Biochemist: The target is an HMA domain-containing protein from Pentapetalae: MANVVELKVGLHCDECIKKILRAIKKIEDIETYDIDKQLSKVTVTGNVTTEEVIKVIHKVGKQASNWGQQEPSADNCYSYSV

The starting antibody Fv, numbered sequentially along each chain, is: VH: QVQLVQSGAEVKKPGSSVKVSCKASGGSLDLLVVSWVRQAPGQGLEWMGWIFPVLGTTNYAQKFQGRVIITADESSNTAYMELNSLKSEDTAVYYCAKLGPDFPGVRFILGDEDADIWGQGTMVTVSS VL: DIVLTQTPLSLPVSLGDQASISCRSSQSVLDGDGDTYLHWYLQKPGQSPKLLIYKVSNRASGVPDRFSGSGSGTDFTLKISRVEAEDLGVYFCSQESESGKITFGAGTKLELK

Predicted starting complex, target first:
């Protein structure tokens, strides 16, 4: 059964985005990915739970929470400007 | 702005293979869905396949399944398209491209200005 | 594969004319996400193609408002309200299916009478 998992995750740079995508890719049952850098939002669909996706994001050193919740983000990503 | 720069023109014999490179600059190739599109002289556009390197996923047009291999190398920021068992009908300009701002099934938004990005094209001539 | 049929294949115009180009798909291109991944490209002589319209009706950055796209289901139209010399070239429609496969129409050559 496909679920929609919406998360708030720091998406400040390409390396952060790549790290998060590679972590989520390890879950075999993902059908779709949607990254919104402006909203700092990651949406995935598939036979997965929010808890499973948060766990794999945590394993790569990133904070993730349900979309719409407010919590401090302590991202280790740095900005690639100019 | 991300740019895509392709390798130079090639002349090949029937039955051989060609491998065209597509190097990204100004951004990470890994975050692009990179399509390969060819155009025979005086003809229209023909999609061959794509790769989304960060996820390691590929998709090929049925016509080219079994003859085309699309790969990417993160360390060189370069995508490749290899076409095997060449025929004279494969004579065309080959483009690598990010075709648009998003893509069904694999969607993300990195910026709003990057609608499409095309390489300059690589002429491959297959003649005996 | 979804087949896209463009008409006409050649469209002779005078500068200042309104132009209309049709793209018909062999099956619906409405995606399950509610968007329709039907796009229009212009290829000017000697150049790579360039996106004009994405998802039926959205103009790409820098595209003048004389270009408009419309349609739904299987029937789509690109209109140019007043053709200028820089608009000459070959127009292609394309679609991206739910399975991630892409097809192009055969092209419509917009050319001077």
């Amino acid at each position: 059964m496909a679920n929609v998992v919406e998360l708030k995750v720091g998406l400040h740079c390409d390396e952060c985005i790549k790290k998060i995508l590679r972590a989520i890719k390890k879950i075999e049952d993902i059908e779709t990915y949607d990254i919104d850098k402006q909203l700092s939002k990651v949406t995935v669909t598939g036979n997965v739970t929010t808890e499973e996706v948060i766990k794999v994001i945590h394993k790569v050193g990133k904070q993730a929470s349900n979309w719409g919740q407010q919590e401090p983000s302590a991202d280790n990503c740095y900005s690639y400007s100019v | 702005q991300v740019q895509l720069v392709q390798s130079g023109a090639e002349v090949k014999k029937p039955g051989s293979s060609v491998k065209v490179s597509c190097k990204a600059s100004g951004g990470s190739l890994d975050l692009l869905v990179v399509s390969w599109v060819r155009q025979a002289p005086g003809q229209g556009l023909e999609w061959m396949g794509w790769i989304f390197p960060v996820l390691g996923t590929t998709n090929y047009a049925q016509k080219f399944q079994g003859r085309v291999i699309i790969t990417a190398d993160e360390s060189s920021n370069t995508a490749y398209m290899e076409l095997n068992s060449l025929k004279s009908e494969d004579t065309a300009v080959y483009y690598c491209a990010k075709l648009g701002p998003d893509f069904p099934g694999v969607r993300f938004i990195l910026g709003d200005e990057d609608a499409d990005i095309w390489g300059q094209g690589t002429m491959v001539t297959v003649s005996s | 594969d979804i087949v896209l049929t463009q008409t006409p294949l050649s469209l002779p115009v005078s500068l200042g004319d309104q132009a209309s180009i049709s793209c018909r798909s062999s099956q619906s291109v409405l995606d399950g996400d509610g968007d329709t991944y039907l796009h229009w490209y212009l290829q000017k002589p000697g150049q790579s193609p360039k996106l004009l319209i994405y998802k039926v009706s959205n103009r790409a950055s820098g595209v003048p408002d004389r270009f408009s796209g419309s349609g739904s289901g299987t029937d789509f139209t690109l209109k140019i309200s007043r053709v200028e010399a820089e608009d000459l070239g070959v127009y292609f429609c394309s679609q991206e299916s739910e399975s991630g496969k892409i097809t192009f129409g055969a092209g419509t050559k917009l050319e001077l009478k």

All structures and binding effects here are computed predictions, not measurements.

How would binding shift with asparagine in place of VH Asp30 and phenylalanine in place of VH Leu31?

Structural biologist: It would probably weaken greatly, and no reliable pose emerges. In the starting design these CDR-H1 residues grip a target helix: Asp30 lies against Lys18 and forms a salt bridge with Arg22, while Leu31 touches Asp14 and Lys18. Lost charge or added bulk could be responsible.

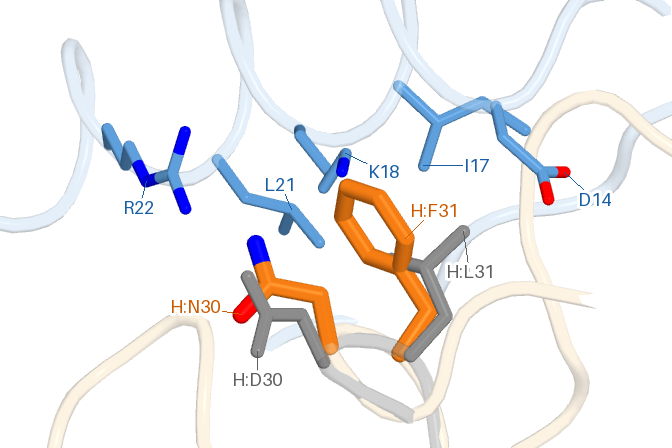
VH Asn30 and Phe31 (orange) replace Asp30 and Leu31 (gray), overlaid on the earlier pose near the target's Asp14, Lys18 and Arg22 (blue). The close-ups each come from a single predicted structure, whose polar contacts are dashed; the text counts only contacts that most of the models share.

Biochemist: Does leucine in place of VH Val54, with proline in place of VH Arg107, raise, lower or preserve binding?

Structural biologist: It lowers predicted binding sharply, leaving the placement uncertain. Val54, in CDR-H2, rests on the target's Lys18, Leu21 and Arg22. Arg107, in CDR-H3, makes backbone hydrogen bonds with the target strand from Tyr33 to Ile35. Proline lacks an amide hydrogen and may disrupt that pairing, though this step cannot separate the swaps.

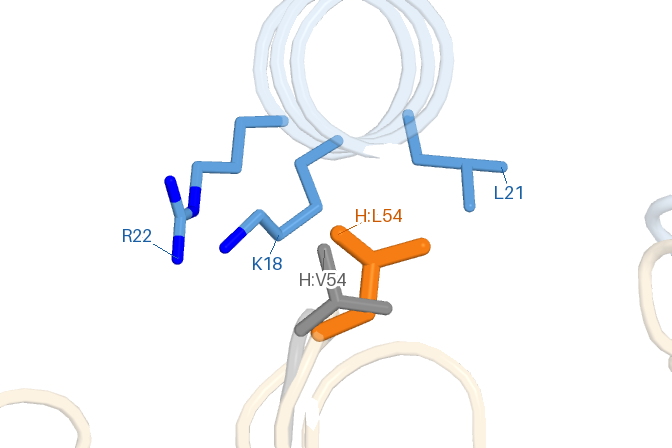
Leucine in place of VH Val54, overlaid on the earlier pose by target Lys18, Leu21 and Arg22.

Biochemist: How do you rate glutamate in place of VH Asp30, plus leucine in place of VH Arg107, for affinity?

Structural biologist: Strongly negative, most likely, with no dependable pose. Glutamate keeps the charge facing the target's Arg22 but reaches farther, and leucine removes a positive charge near its Asp34. Either might matter.

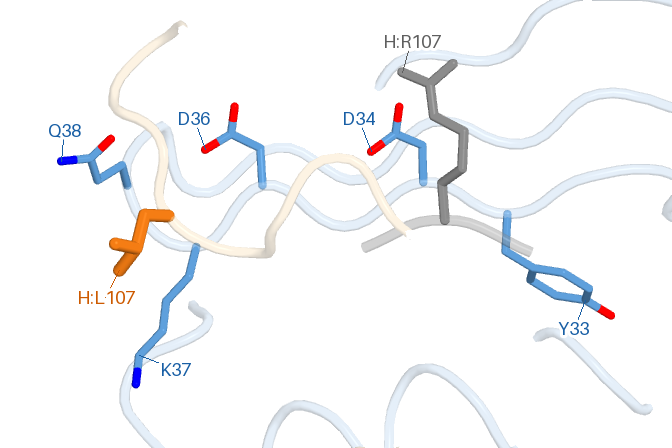
Leucine in place of VH Arg107, overlaid on the earlier pose near target Tyr33, Asp34 and Asp36.

Biochemist: What would happen with isoleucine in place of VH Leu31 and tryptophan in place of VH Phe108?

Structural biologist: Binding would likely weaken, and the pose becomes doubtful. Isoleucine branches closer to the backbone, perhaps spoiling the fit against the target's Lys18. Phe108 only grazes the target's Asp34 and Ile35, and a larger ring may not fit there.

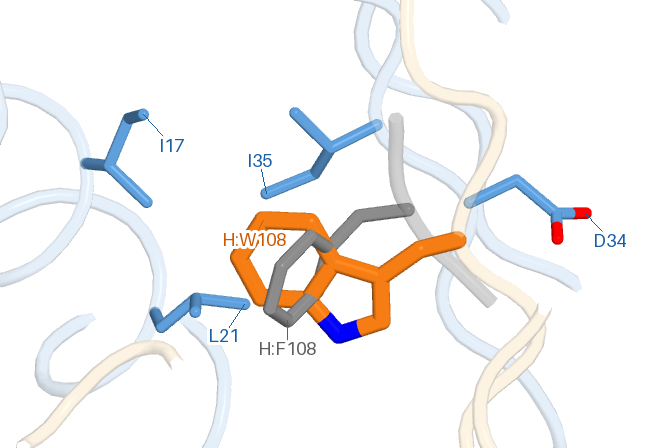
Tryptophan in place of VH Phe108, with target Ile17, Leu21, Asp34 and Ile35.

Biochemist: Does proline in place of VH Ile109 raise, lower or preserve binding?

Structural biologist: It lowers it severely in the prediction, and no convincing complex forms. Ile109 hydrogen-bonds to the target's Ile35, backbone to backbone. Proline cannot donate such a bond and restricts the loop, which plausibly undoes the strand pairing.

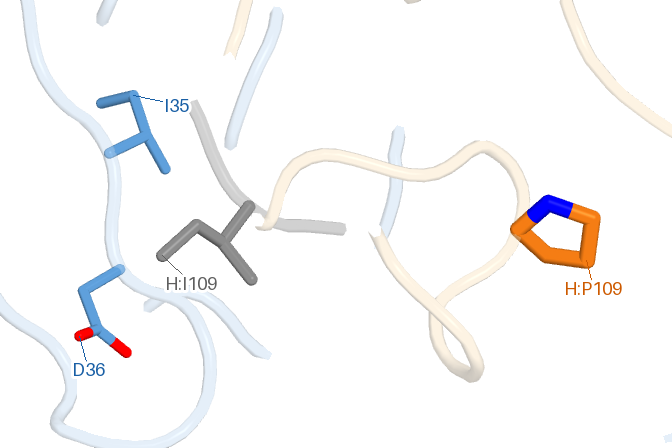
Proline in place of VH Ile109, overlaid on the earlier pose beside target Ile35 and Asp36.

Biochemist: Rate alanine in place of VH Ser28 together with glycine in place of VH Asp30.

Structural biologist: Very negative, most likely; the binder cannot be placed with confidence. The swaps remove both the hydroxyl that bonds to the target's Lys18 and the carboxylate that pairs with its Arg22, probably leaving that basic patch short of partners.

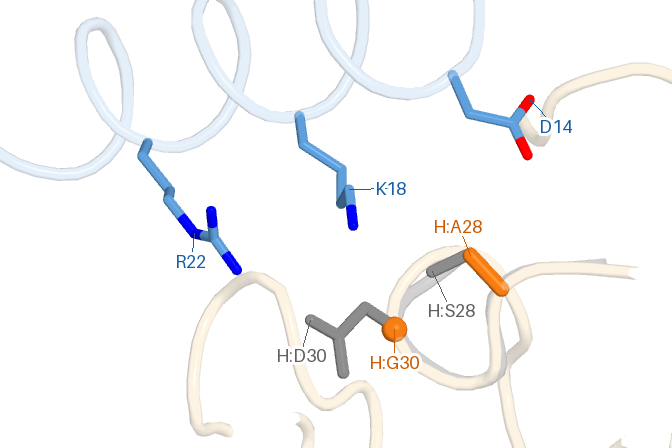
VH Ala28 and Gly30 replace Ser28 and Asp30, overlaid on the earlier pose near target Asp14, Lys18 and Arg22.

Biochemist: How would binding respond to isoleucine in place of VH Val106 and phenylalanine in place of VL Asp31?

Structural biologist: It would probably strengthen, so this becomes the best design so far and both swaps carry forward. Ile106 just brushes the target's Tyr33, as valine does, and VL position 31 has no steady contact either way. VH Phe108 now settles against the target's Leu21, suggesting an indirect effect that neither swap can claim alone.

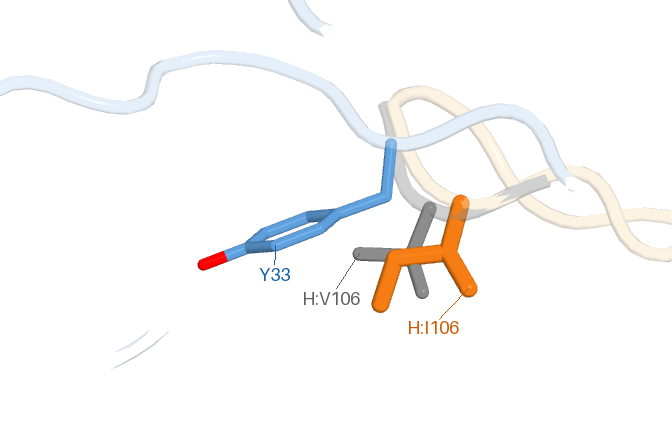
Isoleucine in place of VH Val106, beside target Tyr33.

Biochemist: On that design, does serine in place of VH Arg107 raise, lower or preserve binding?

Structural biologist: It roughly preserves predicted binding, and arginine stays. Serine keeps the backbone bonds to the target's Tyr33 and Ile35 and the contact with Asp34. The main chain seems to matter more here than the charge.

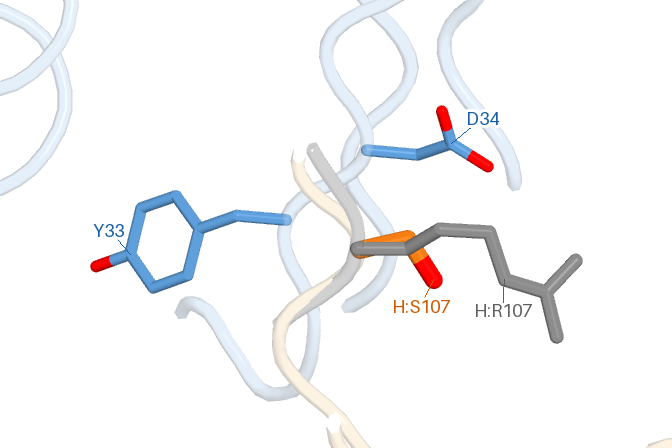
Serine in place of VH Arg107, with target Tyr33 and Asp34.

Biochemist: What is your rating for tryptophan in place of VH Ser28?

Structural biologist: Negative, most likely. Tryptophan still touches the target's Asp14 but gives up serine's hydrogen bond to Lys18. VH Leu31 also loses its contact with the target's Ile17. VH Glu74 no longer sits near the target's like-charged Glu15, but that apparently does not compensate.

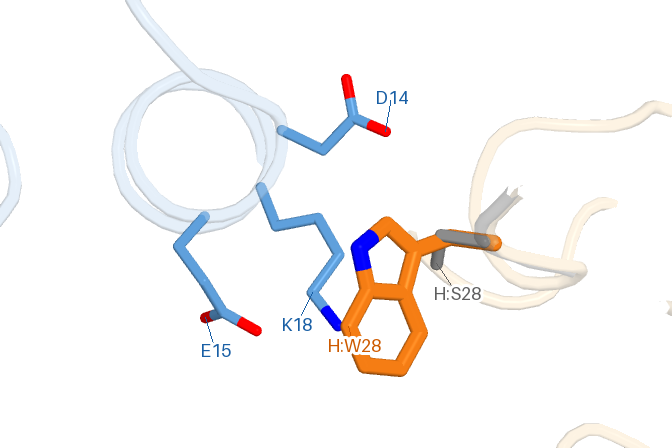
Tryptophan in place of VH Ser28, near target Asp14, Glu15 and Lys18.

Biochemist: How would binding change with aspartate in place of VH Leu31?

Structural biologist: It would likely fall steeply, with no trustworthy pose. Leucine nestles against the target's Asp14, Ile17 and Lys18. Aspartate presumably forfeits that nonpolar packing and brings a negative charge close to Asp14.

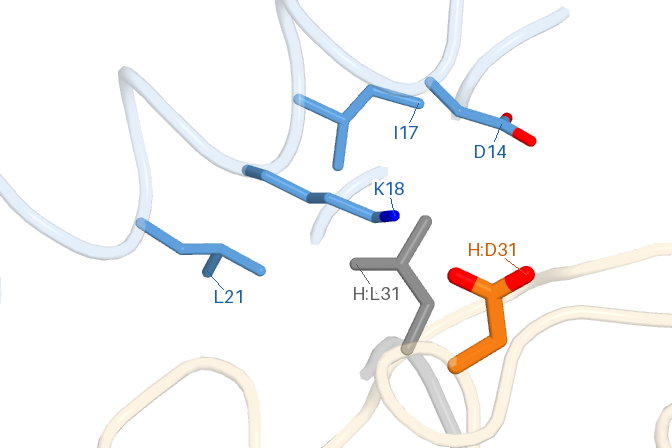
Aspartate in place of VH Leu31, among target Asp14, Ile17, Lys18 and Leu21.

Biochemist: Does threonine in place of VH Ser28, with tyrosine in place of VH Arg107, raise, lower or preserve binding?

Structural biologist: It is expected to lower it greatly, and the pose is unresolved. Threonine keeps a hydroxyl but adds a methyl near the target's Asp14 and Lys18, while tyrosine brings a rigid ring to the strand pairing. Crowding at either site is possible.

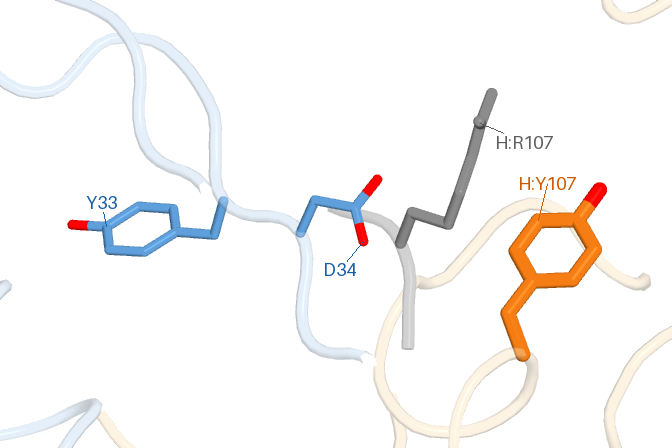
Tyrosine in place of VH Arg107, overlaid on the earlier pose by target Tyr33 and Asp34.

Biochemist: Rate glutamine in place of VH Val54 for affinity.

Structural biologist: Heavily negative, most likely, without a credible pose. Valine sits against the target's Leu21 and probably the carbon stems of Lys18 and Arg22, a surface that seems ill suited to a longer, polar side chain.

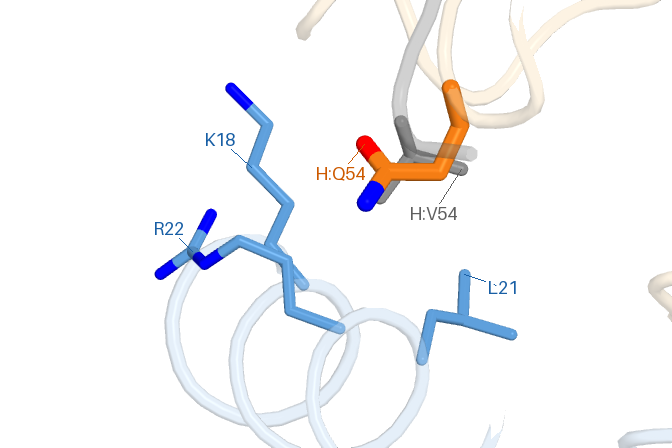
Glutamine in place of VH Val54, with target Lys18, Leu21 and Arg22.

Biochemist: What would arginine in place of VL Gly32 do to binding?

Structural biologist: It would probably strengthen it, giving a new best design so far. Glycine, in CDR-L1, has no lasting contact, whereas arginine just reaches the target's Glu31. Opposite charges may help, although no salt bridge is predicted.

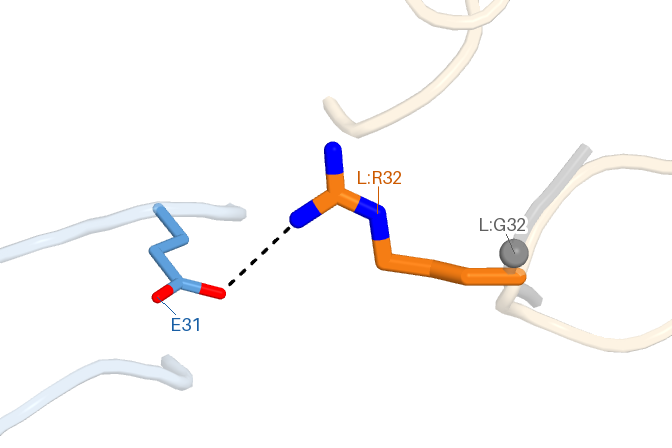
Arginine in place of VL Gly32, near target Glu31.

Biochemist: With that arginine kept, does tyrosine in place of VH Asp102 raise, lower or preserve binding?

Structural biologist: It lowers predicted binding. Neither residue steadily touches the target, yet VH Val54 loses contact with the target's Leu21. A change in CDR-H3 may be passed on to the neighboring loop.

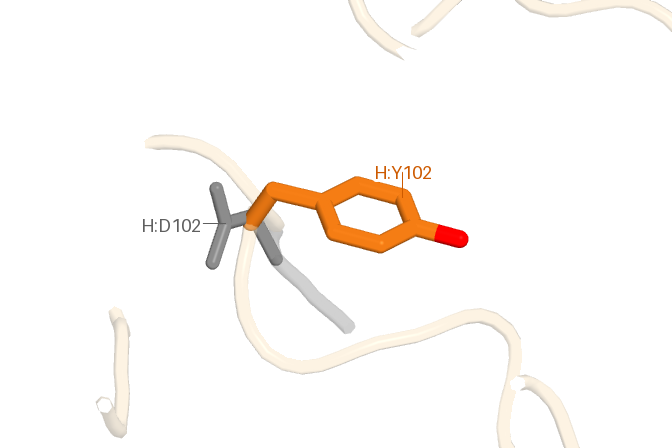
Tyrosine in place of VH Asp102, with no target residue close enough to draw.

Biochemist: How does methionine in place of VH Pro104 rate?

Structural biologist: Negative, most likely. Neither side chain engages the target consistently, so contacts do not explain it. Proline's stiffness may help shape CDR-H3.

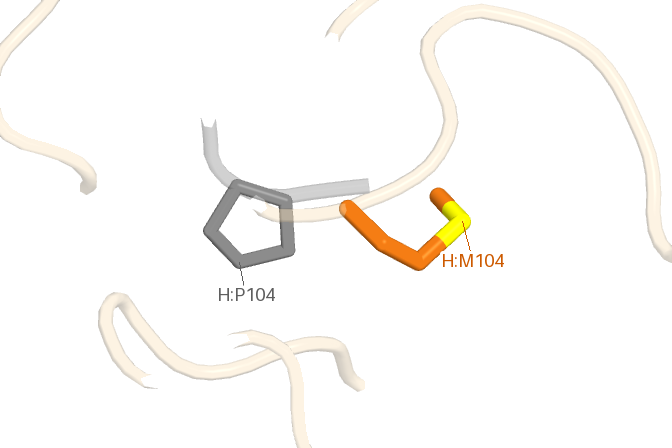
Methionine in place of VH Pro104, with no target residue within drawing range.

Biochemist: How would binding shift with leucine in place of VH Val54, this time alone?

Structural biologist: It would likely weaken. Leucine touches the same target residues, Lys18, Leu21 and Arg22, but VH Leu31 loses Ile17 on that helix. As with glutamine, extra length seems unwelcome, perhaps because it nudges the helix away.

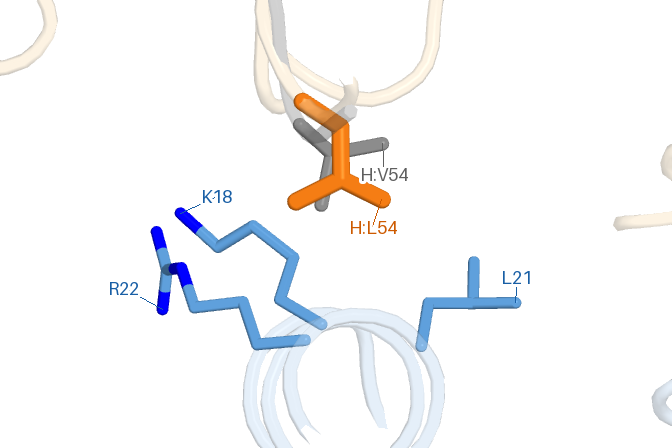
Leucine in place of VH Val54, against target Lys18, Leu21 and Arg22.

Biochemist: Does leucine in place of VH Phe108 raise, lower or preserve binding?

Structural biologist: It raises predicted binding substantially, and the swap is kept. Phenylalanine lies against the target's Leu21 and Ile35, and leucine against only Ile35, so its own contacts do not explain the gain. A smaller side chain may let the loop sit closer: the resulting model has backbone bonds from VH Gly105 to the target's Tyr33 and from VH Ile109 to its Ile35 and Lys37.

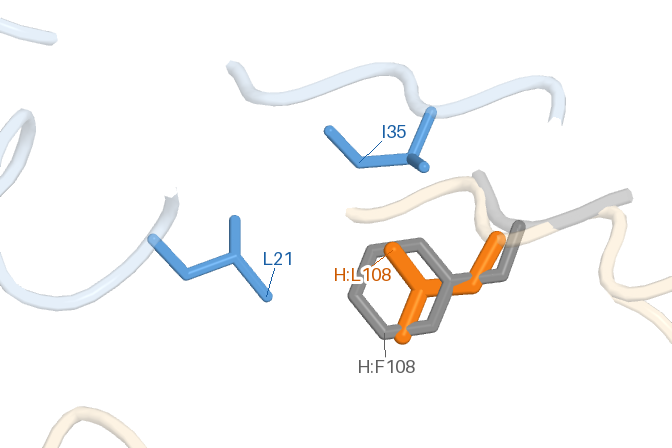
Leucine in place of VH Phe108, with target Leu21 and Ile35.

Biochemist: Which design is best overall?

Structural biologist: That one, carrying VH Ile106 and Leu108 with VL Phe31 and Arg32. It has a confidently modelled interface and is predicted to bind far better than the start: VH: QVQLVQSGAEVKKPGSSVKVSCKASGGSLDLLVVSWVRQAPGQGLEWMGWIFPVLGTTNYAQKFQGRVIITADESSNTAYMELNSLKSEDTAVYYCAKLGPDFPGIRLILGDEDADIWGQGTMVTVSS VL: DIVLTQTPLSLPVSLGDQASISCRSSQSVLFRDGDTYLHWYLQKPGQSPKLLIYKVSNRASGVPDRFSGSGSGTDFTLKISRVEAEDLGVYFCSQESESGKITFGAGTKLELK

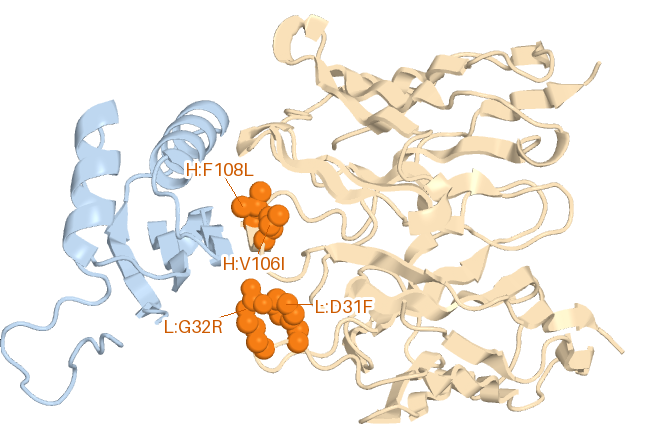
The final complex, with the target pale blue, the binder pale orange and side chains changed from the start as orange spheres.

Biochemist: So what does this target want from a binder?

Structural biologist: The predictions favor gripping both its helix and its strand. On the helix, the target's Lys18 and Arg22 take small polar and acidic partners: VH Ser28, Asp30 and the framework residue Glu74, though Asp30 never changes alone and Glu74 is untested. Beside them, the nonpolar surface around the target's Ile17 and Leu21 suits VH Leu31 and a compact Val54, with Leu55 extending the contact to the target's Lys25 and Tyr33.

Along the target's strand, from Tyr33 onward, the predictions favor backbone pairing through VH Gly105, Arg107 and Ile109, with serine also tolerated at 107. Leucine is preferred to phenylalanine at VH 108, and arginine at VL 32 helps near the target's Glu31.

They argue against proline in the pairing segment, bulk at VH 28, a negative charge at VH 31 and longer side chains at VH 54. VH Asp102 and Pro104 also look worth keeping, even without steady contact with the target.